Reshaping a minibinder against a stress responsive alpha-beta barrel

The binder covered a patch of its target, a stress responsive alpha-beta barrel protein from Alteromonas, where an acidic helical stretch met strands carrying hydrophobic side chains. The structures and outcomes described here were all computed, and no affinity was measured.

The target sequence: MTDIKRRQFVTSAGALASFAVLPASASSPSSLPSASAKSSSMKNSMLPPILHMVYFWLNNPGSNEDRAKLIAGLESLKAIPQIHSLHIGVPANTLKRDVIDNSFDVSELMFFESIEAQNEYQSHPIHKQFVEQCSDLWRKVIVRDSVSV

The starting binder, with 94 residues and three helices: SFNEEMNKILEDFIEAYFESLEAFSRSFKENMKYLDKREKMYEKKLKFLLKDADNPNLQLQIEVAERKLKRVKELKEQLKQIYKEGKEEARRRQ

Predicted starting complex, target first:
Amino acid sequence: MTDIKRRQFVTSAGALASFAVLPASASSPSSLPSASAKSSSMKNSMLPPILHMVYFWLNNPGSNEDRAKLIAGLESLKAIPQIHSLHIGVPANTLKRDVIDNSFDVSELMFFESIEAQNEYQSHPIHKQFVEQCSDLWRKVIVRDSVSV
Amino acid sequence: SFNEEMNKILEDFIEAYFESLEAFSRSFKENMKYLDKREKMYEKKLKFLLKDADNPNLQLQIEVAERKLKRVKELKEQLKQIYKEGKEEARRRQ
Repeated sequence: MTDIKRRQFVTSAGALASFAVLPASASSPSSLPSASAKSSSMKNSMLPPILHMVYFWLNNPGSNEDRAKLIAGLESLKAIPQIHSLHIGVPANTLKRDVIDNSFDVSELMFFESIEAQNEYQSHPIHKQFVEQCSDLWRKVIVRDSVSV
Repeated sequence: SFNEEMNKILEDFIEAYFESLEAFSRSFKENMKYLDKREKMYEKKLKFLLKDADNPNLQLQIEVAERKLKRVKELKEQLKQIYKEGKEEARRRQ
């Protein structure tokens, strides 16, 4: 009897064919607060309130090398602790529609927990290094900041 | 980096003087053409950024572009002065 009933019912297929035993081990009280990690059910309520949206147009829009340098520079920003999350992108190959502006070369979207966190990001040494090293790559940048309702 | 690039331009230009007067003149012309292009790039960027000068998201970019523009202008004047002095020195050796 045993641990077997503990390991089991992992819904991954196959696993039950060889392993499945339940480890209701009592020795770890921590078994888990994982349930509490799922307490929030509303997707928008889980997102931090400040969205920082940035779109870049390269000086050399046909240059894969310059695009890769800008993307690598944006990747370096991930080390800045005040950034909650960061998406780096290029124009998506979605259906063509007049309302879609695909004219940018690279996009950067960030969430922040507060205006103060965004201000700390703007003055962070890693962000200053990024602007120093990469700002010669673009001819135009558009920034839009929004707050959740 | 930008600073390494500017320093290398100066170093290579001075070295061209010790190669030949033809190399010196060619290096001067090529470097001034390149630096003029960089100067125009920063001036154009600043013109767009300063349309929204109160935007805090743009202040670092404005500061970086202003500093780089100043360095490019200073390097252009430095090359002009060195070129004038090098041509005068070559003439004295005649």

The binder's second helix brought Arg38, Met41 and Tyr42 to the target's Asp136, and Lys45 to the neighboring backbone. Its third helix laid Leu60 and Val64 against the target's Val131, with Arg67 and Lys68 forming salt bridges to the target's Glu132 and Asp136. Each mutant was made from, and compared with, the best binder so far, called the parent sequence.

The first mutant, R38N with Y42K, showed reduced predicted binding. Asn38 lost the arginine's salt bridge to the target's Asp136, while Lys42 formed one in place of the tyrosine's hydrogen bond and packing. Moving the positive charge along the helix apparently did not make up for what was removed.

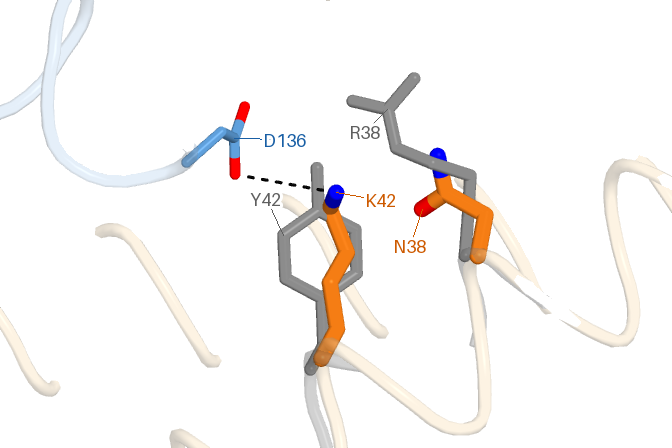
R38N and Y42K near the target's Asp136, with old side chains in gray, new ones in orange and target residues in blue. Throughout, dashed lines are the polar contacts of just the one model drawn; the description keeps to bonds found in a majority of the models.

M41W with R67A left the binder's modelled hold far looser. Trp41 lay against the target's Asn59 as well as Asp136, but Ala67 could not bridge to Glu132, and the binder's Lys45 lost its hydrogen bond to the backbone of Trp138. Those polar losses may have outweighed the extra packing.

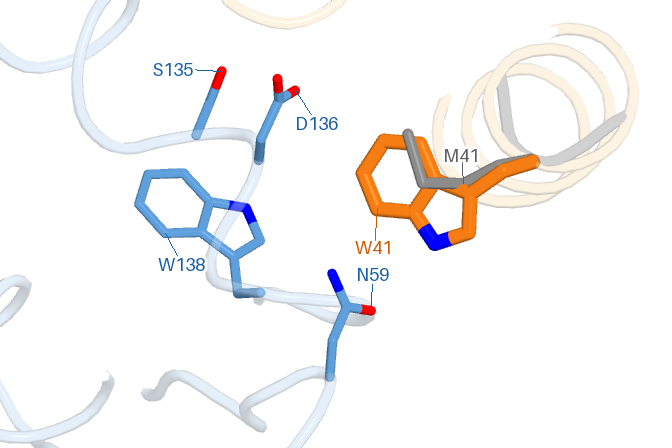
M41W beside the target's Asn59, Ser135, Asp136 and Trp138.

All told, the F2H and R38N mutant was predicted to bind much more weakly. The salt bridge from position 38 to the target's Asp136 disappeared again, this time with no new lysine nearby. His2, in the first helix, only grazed the target's Glu132 and Asp136, as phenylalanine had, so contacts said little about its role.

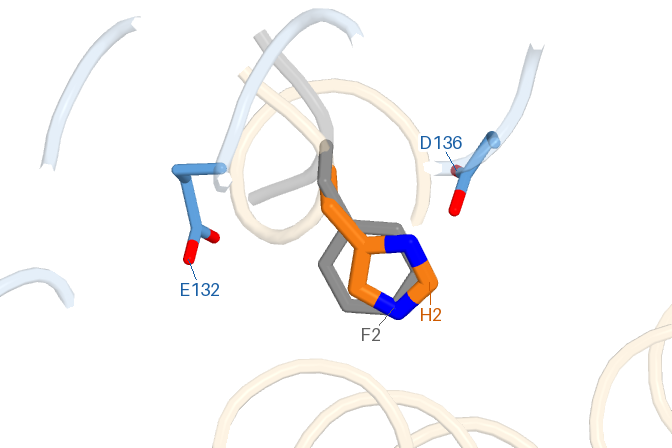
F2H near the target's Glu132 and Asp136.

For F48Q with N57S, the computed verdict was favorable. Phe48, in the second helix, had made no lasting contact, whereas Gln48 rested on the target's Lys140 and hydrogen bonded to the backbone of Val141. Ser57, in the third helix, kept the asparagine's contacts with the target's Asp145 and Val143 but traded Gln122 for Gln118. The binder shifted, bringing its Leu58 onto Val143. Either mutation could have helped, and both entered the parent sequence.

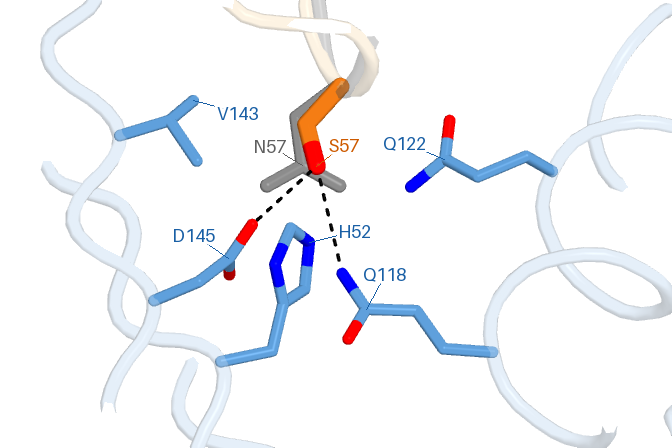
N57S among the target's Gln118, Gln122, Val143 and Asp145.

S57E with E63Q was expected to leave the binder less able to bind. Glu57 still hydrogen bonded to the target's Gln118, but put a negative charge beside Asp145, a likely source of repulsion. The binder moved, and its Gln48 lost the backbone hydrogen bond. Position 63 had no stable contact before or after.

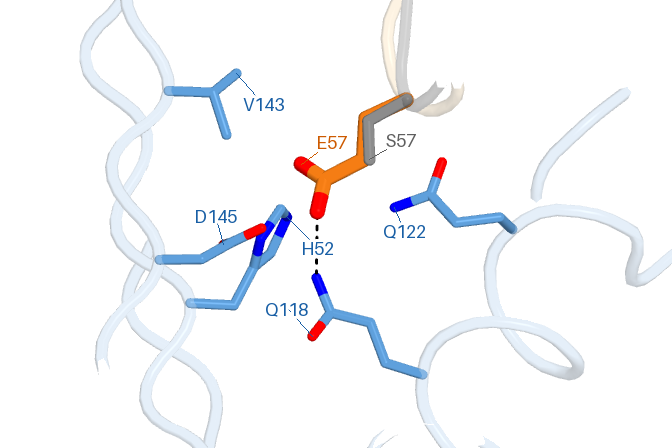
S57E beside the target's Gln118 and Asp145.

The K45P and L50M mutant showed sharply reduced binding in the prediction. Lys45 had hydrogen bonded to the backbone of the target's Ser135 and Trp138, while Pro45 merely leaned on Arg139 in a shifted pose. Proline has no such donor and tends to disrupt helices, making it the likelier culprit, since position 50 stayed off the target.

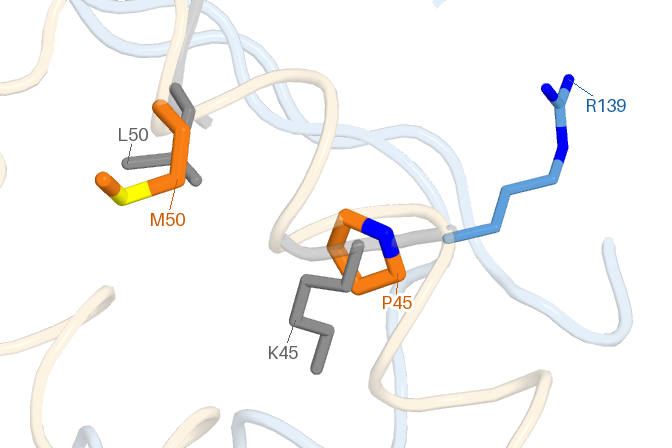
K45P and L50M, with the target's Arg139.

R67D alone loosened the predicted hold. The salt bridge to the target's Glu132 vanished, and Asp67 found no partner. The binder's first helix gained contacts with the target's Arg6 and Val10, evidently too little to offset replacing a long positive side chain with a short negative one.

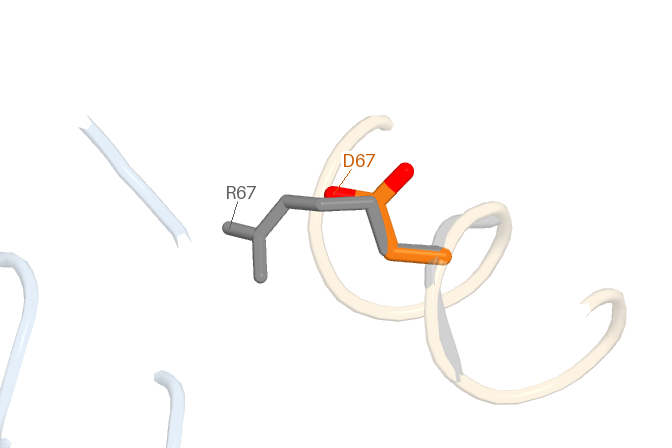
R67D, with no target residue close enough to draw.

Overall, the L58F and V64K mutant was computed to bind far more weakly. It could not be placed reliably on the target, so its contacts were unknown. Leu58 and Val64 had sat against the target's Val143 and Val131, and a bulky ring or a charge could plausibly have spoiled either hydrophobic fit.

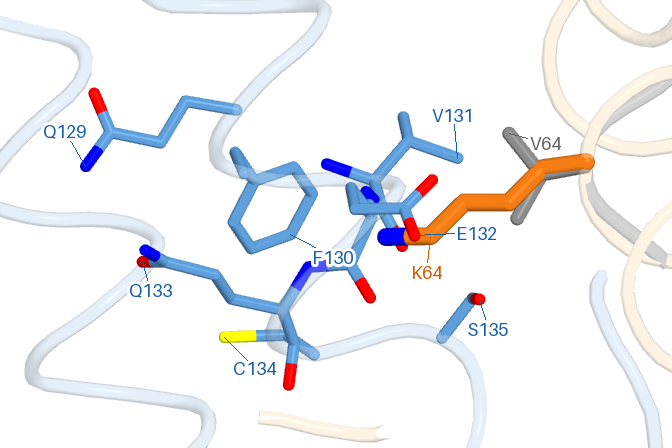
V64K laid onto the parent's pose, near the target's Val131, Glu132 and Ser135.

The modelled verdict on M41E with A53I was strongly unfavorable. Met41 had touched the target's Asn59 and Asp136, but Glu41 engaged neither, perhaps repelled by the aspartate. Ile53, in a binder loop, lost the alanine's faint contact with the target's Ile4, and the binder's Gln61 stopped hydrogen bonding to Trp138.

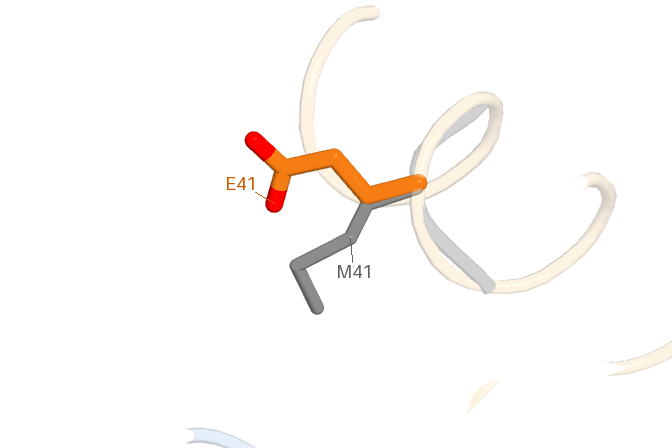
M41E, with no target residue within drawing range.

A53D with V64H was predicted to leave the binder much less able to bind. Again no trustworthy arrangement emerged. Both this mutant and the one carrying V64K put a larger, polar residue where valine had met the target's Val131, suggesting a snug hydrophobic spot, though neither changed position 64 alone.

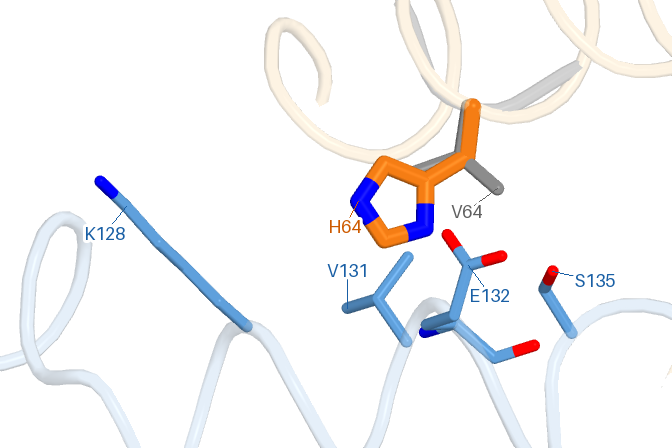
V64H laid onto the parent's pose, near the target's Lys128, Val131, Glu132 and Ser135.

The Y42V and L50F mutant showed lower computed binding. Valine, short and lacking a hydroxyl, gave up the tyrosine's hydrogen bond and packing with the target's Asp136, and Phe50 added no lasting contact. The binder also shifted, costing its Lys45 the hydrogen bond to the backbone of Trp138.

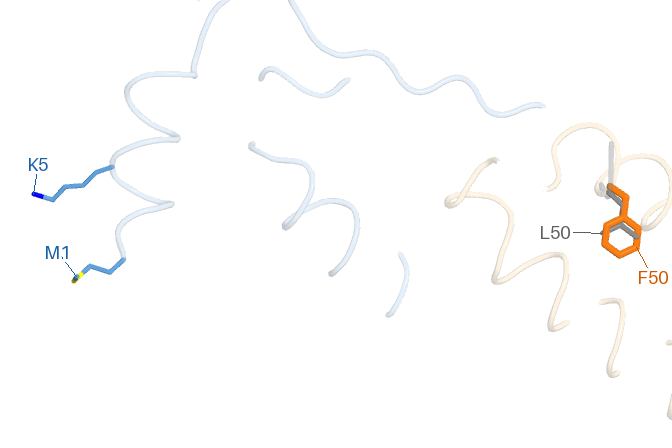
L50F, with the target's Met1 and Lys5.

Q48F with A53P weakened the modelled grip. The restored phenylalanine lay against the target's Lys140 and Val141, but its ring could not replace the glutamine's hydrogen bond to that strand's backbone. Pro53 lost the slight touch on the target's Ile4, and the binder's Ser57 let go of Gln118.

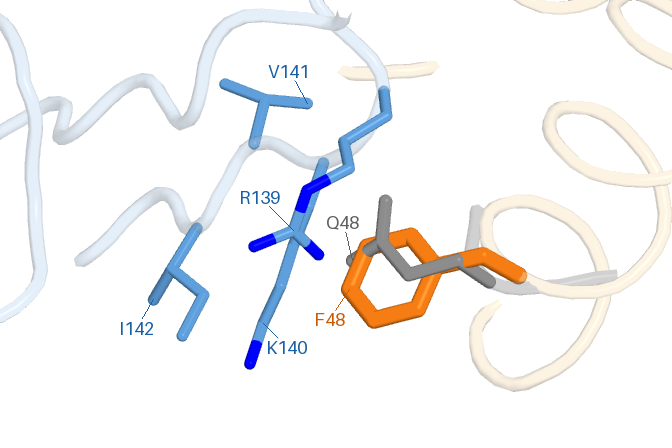
Q48F along the target's Arg139, Lys140, Val141 and Ile142.

On balance, the K68Y mutant was expected to bind much more weakly. Tyr68 kept the hydrogen bond to the backbone of the target's Glu132 and added another to that residue, but lost the salt bridge to Asp136, and the pose shifted. Neutral hydrogen bonding seemed a poor substitute for positive charge on this acidic patch.

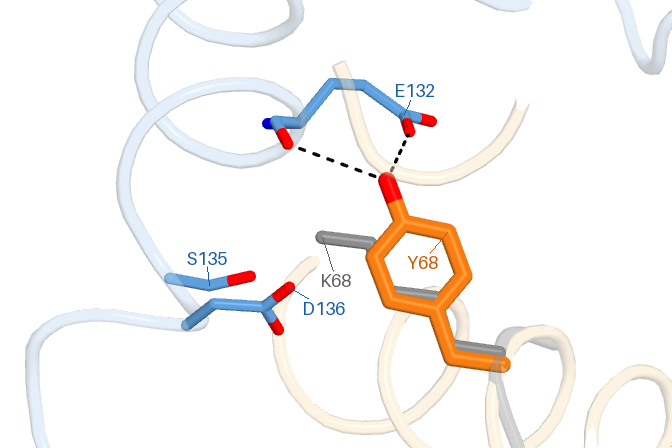
K68Y beside the target's Glu132, Ser135 and Asp136.

For A53P with S57N, the predicted verdict was unfavorable. Asn57 added the target's Gln122 to the serine's partners, yet the binder moved and its Leu58, Leu60 and Gln61 lost packing against Val143, His127 and Val131, respectively. The loop proline, again out of contact, could also have caused that movement.

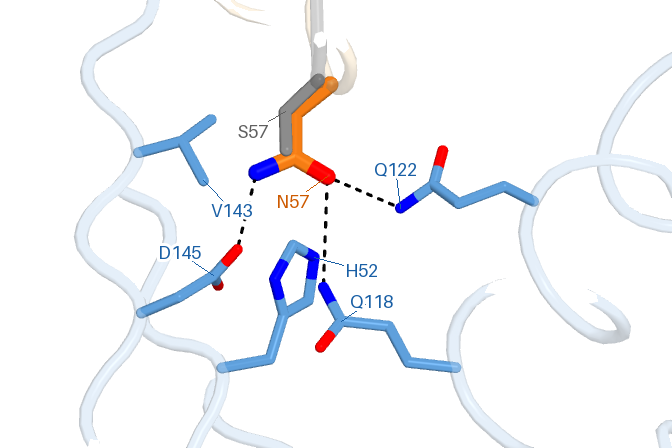
S57N among the target's Gln118, Gln122, Val143 and Asp145.

Q61Y was expected to leave the binder better able to bind. Gln61, in the third helix, had touched the target's Val131 and Trp138 and hydrogen bonded to the latter. Tyrosine gave up that bond but, in a shifted pose, kept both neighbors and reached Val141. A broad ring probably filled this hydrophobic site better, and Q61Y joined the parent sequence.

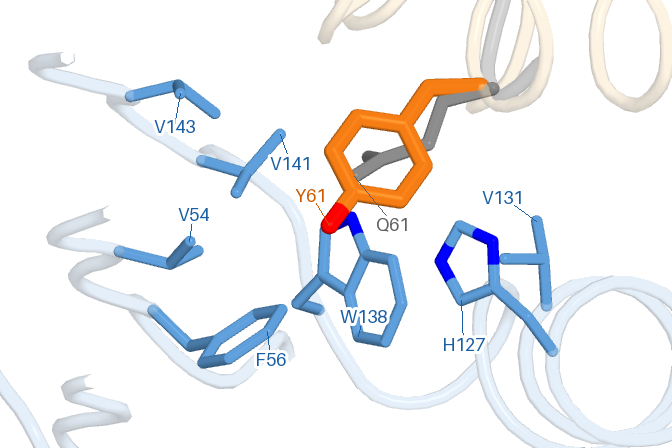
Q61Y among the target's Val131, Trp138, Val141 and neighboring residues.

The S57T mutant showed diminished predicted binding. Serine had hydrogen bonded to the target's Gln118 and Asp145 and nestled against Val143, whereas threonine only brushed them. Its extra methyl group may have kept the hydroxyl from settling into place.

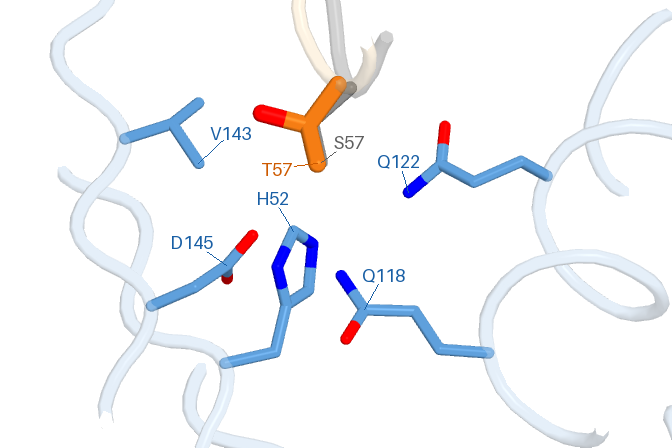
S57T near the target's His52, Gln118, Gln122, Val143 and Asp145.

F18L with Q78D made the computed hold far looser. Phe18, in the first helix, had rested on the target's Arg6 and Phe9, and the smaller leucine reached neither. The binder shifted, and its Tyr17 and Ile82 also left Phe9, suggesting that a hydrophobic cluster had come apart. Position 78 stayed off the target, though aspartate could have destabilized the third helix.

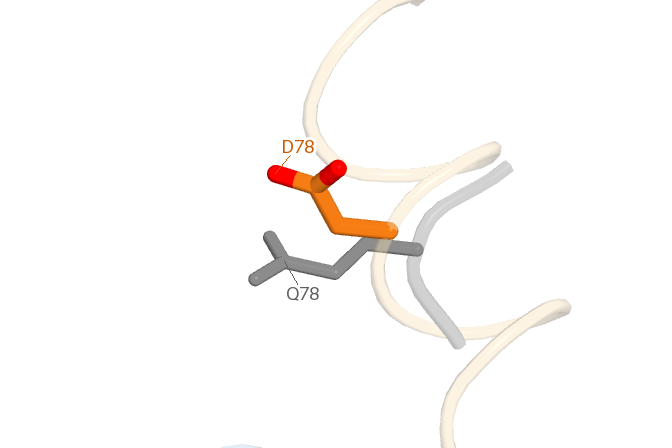
Q78D, with no target residue near enough to show.

Taken as a whole, the M41R and L58M mutant was predicted to bind more strongly. Met58 lay against the target's Val143, as leucine had. Arg41 only skimmed the target's Asn59 and lost the methionine's faint touch on Asp136. The contacts did not explain the gain, and both mutations were kept.

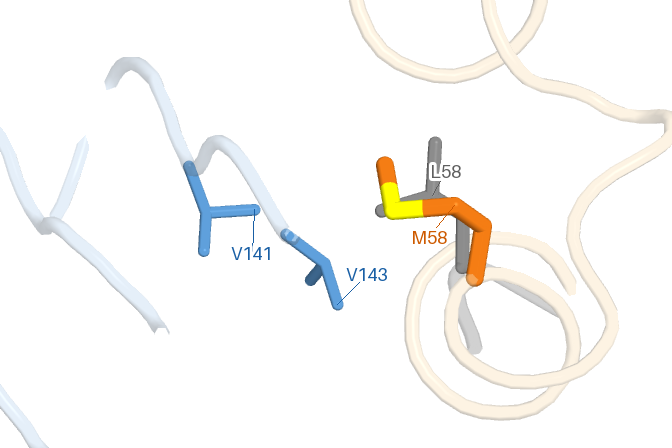
L58M beside the target's Val141 and Val143.

That mutant was the best overall. Carrying M41R, F48Q, N57S, L58M and Q61Y, it had a confidently modelled interface and far better predicted binding than the starting design.

The final sequence: SFNEEMNKILEDFIEAYFESLEAFSRSFKENMKYLDKREKRYEKKLKQLLKDADNPSMQLYIEVAERKLKRVKELKEQLKQIYKEGKEEARRRQ

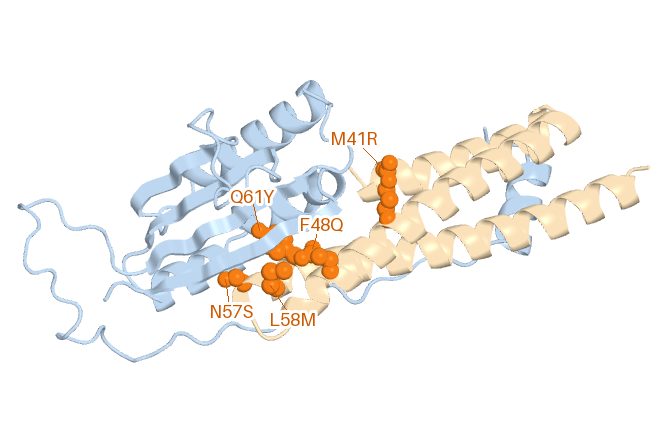
The final complex, with the target in pale blue, the binder in pale orange and side chains that differ from the start as orange spheres.

The predictions favored positive charge facing the target's Glu132 and Asp136, supplied by the binder's Arg38, Arg67 and Lys68, with Tyr42 alongside and Lys45 reaching the nearby backbone. The hydrophobic surface formed by the target's Val131, Trp138, Val141 and Val143 suited tyrosine at binder position 61, valine at 64, leucine at 60 and methionine or leucine at 58. At its margins, they favored the binder's Gln48 for the strand backbone and a small serine at 57 for the target's Gln118 and Asp145, while the binder's Phe18 covered the target's Phe9.

The predictions argued against removing the positive charge at binder position 67 or 68, and against threonine at 57. Less certainly, because these mutations came in pairs, they discouraged acidic residues at 41 or 57, proline at 45 or 53, larger polar residues at 64, and shortening the side chains at 18, 38 or 42.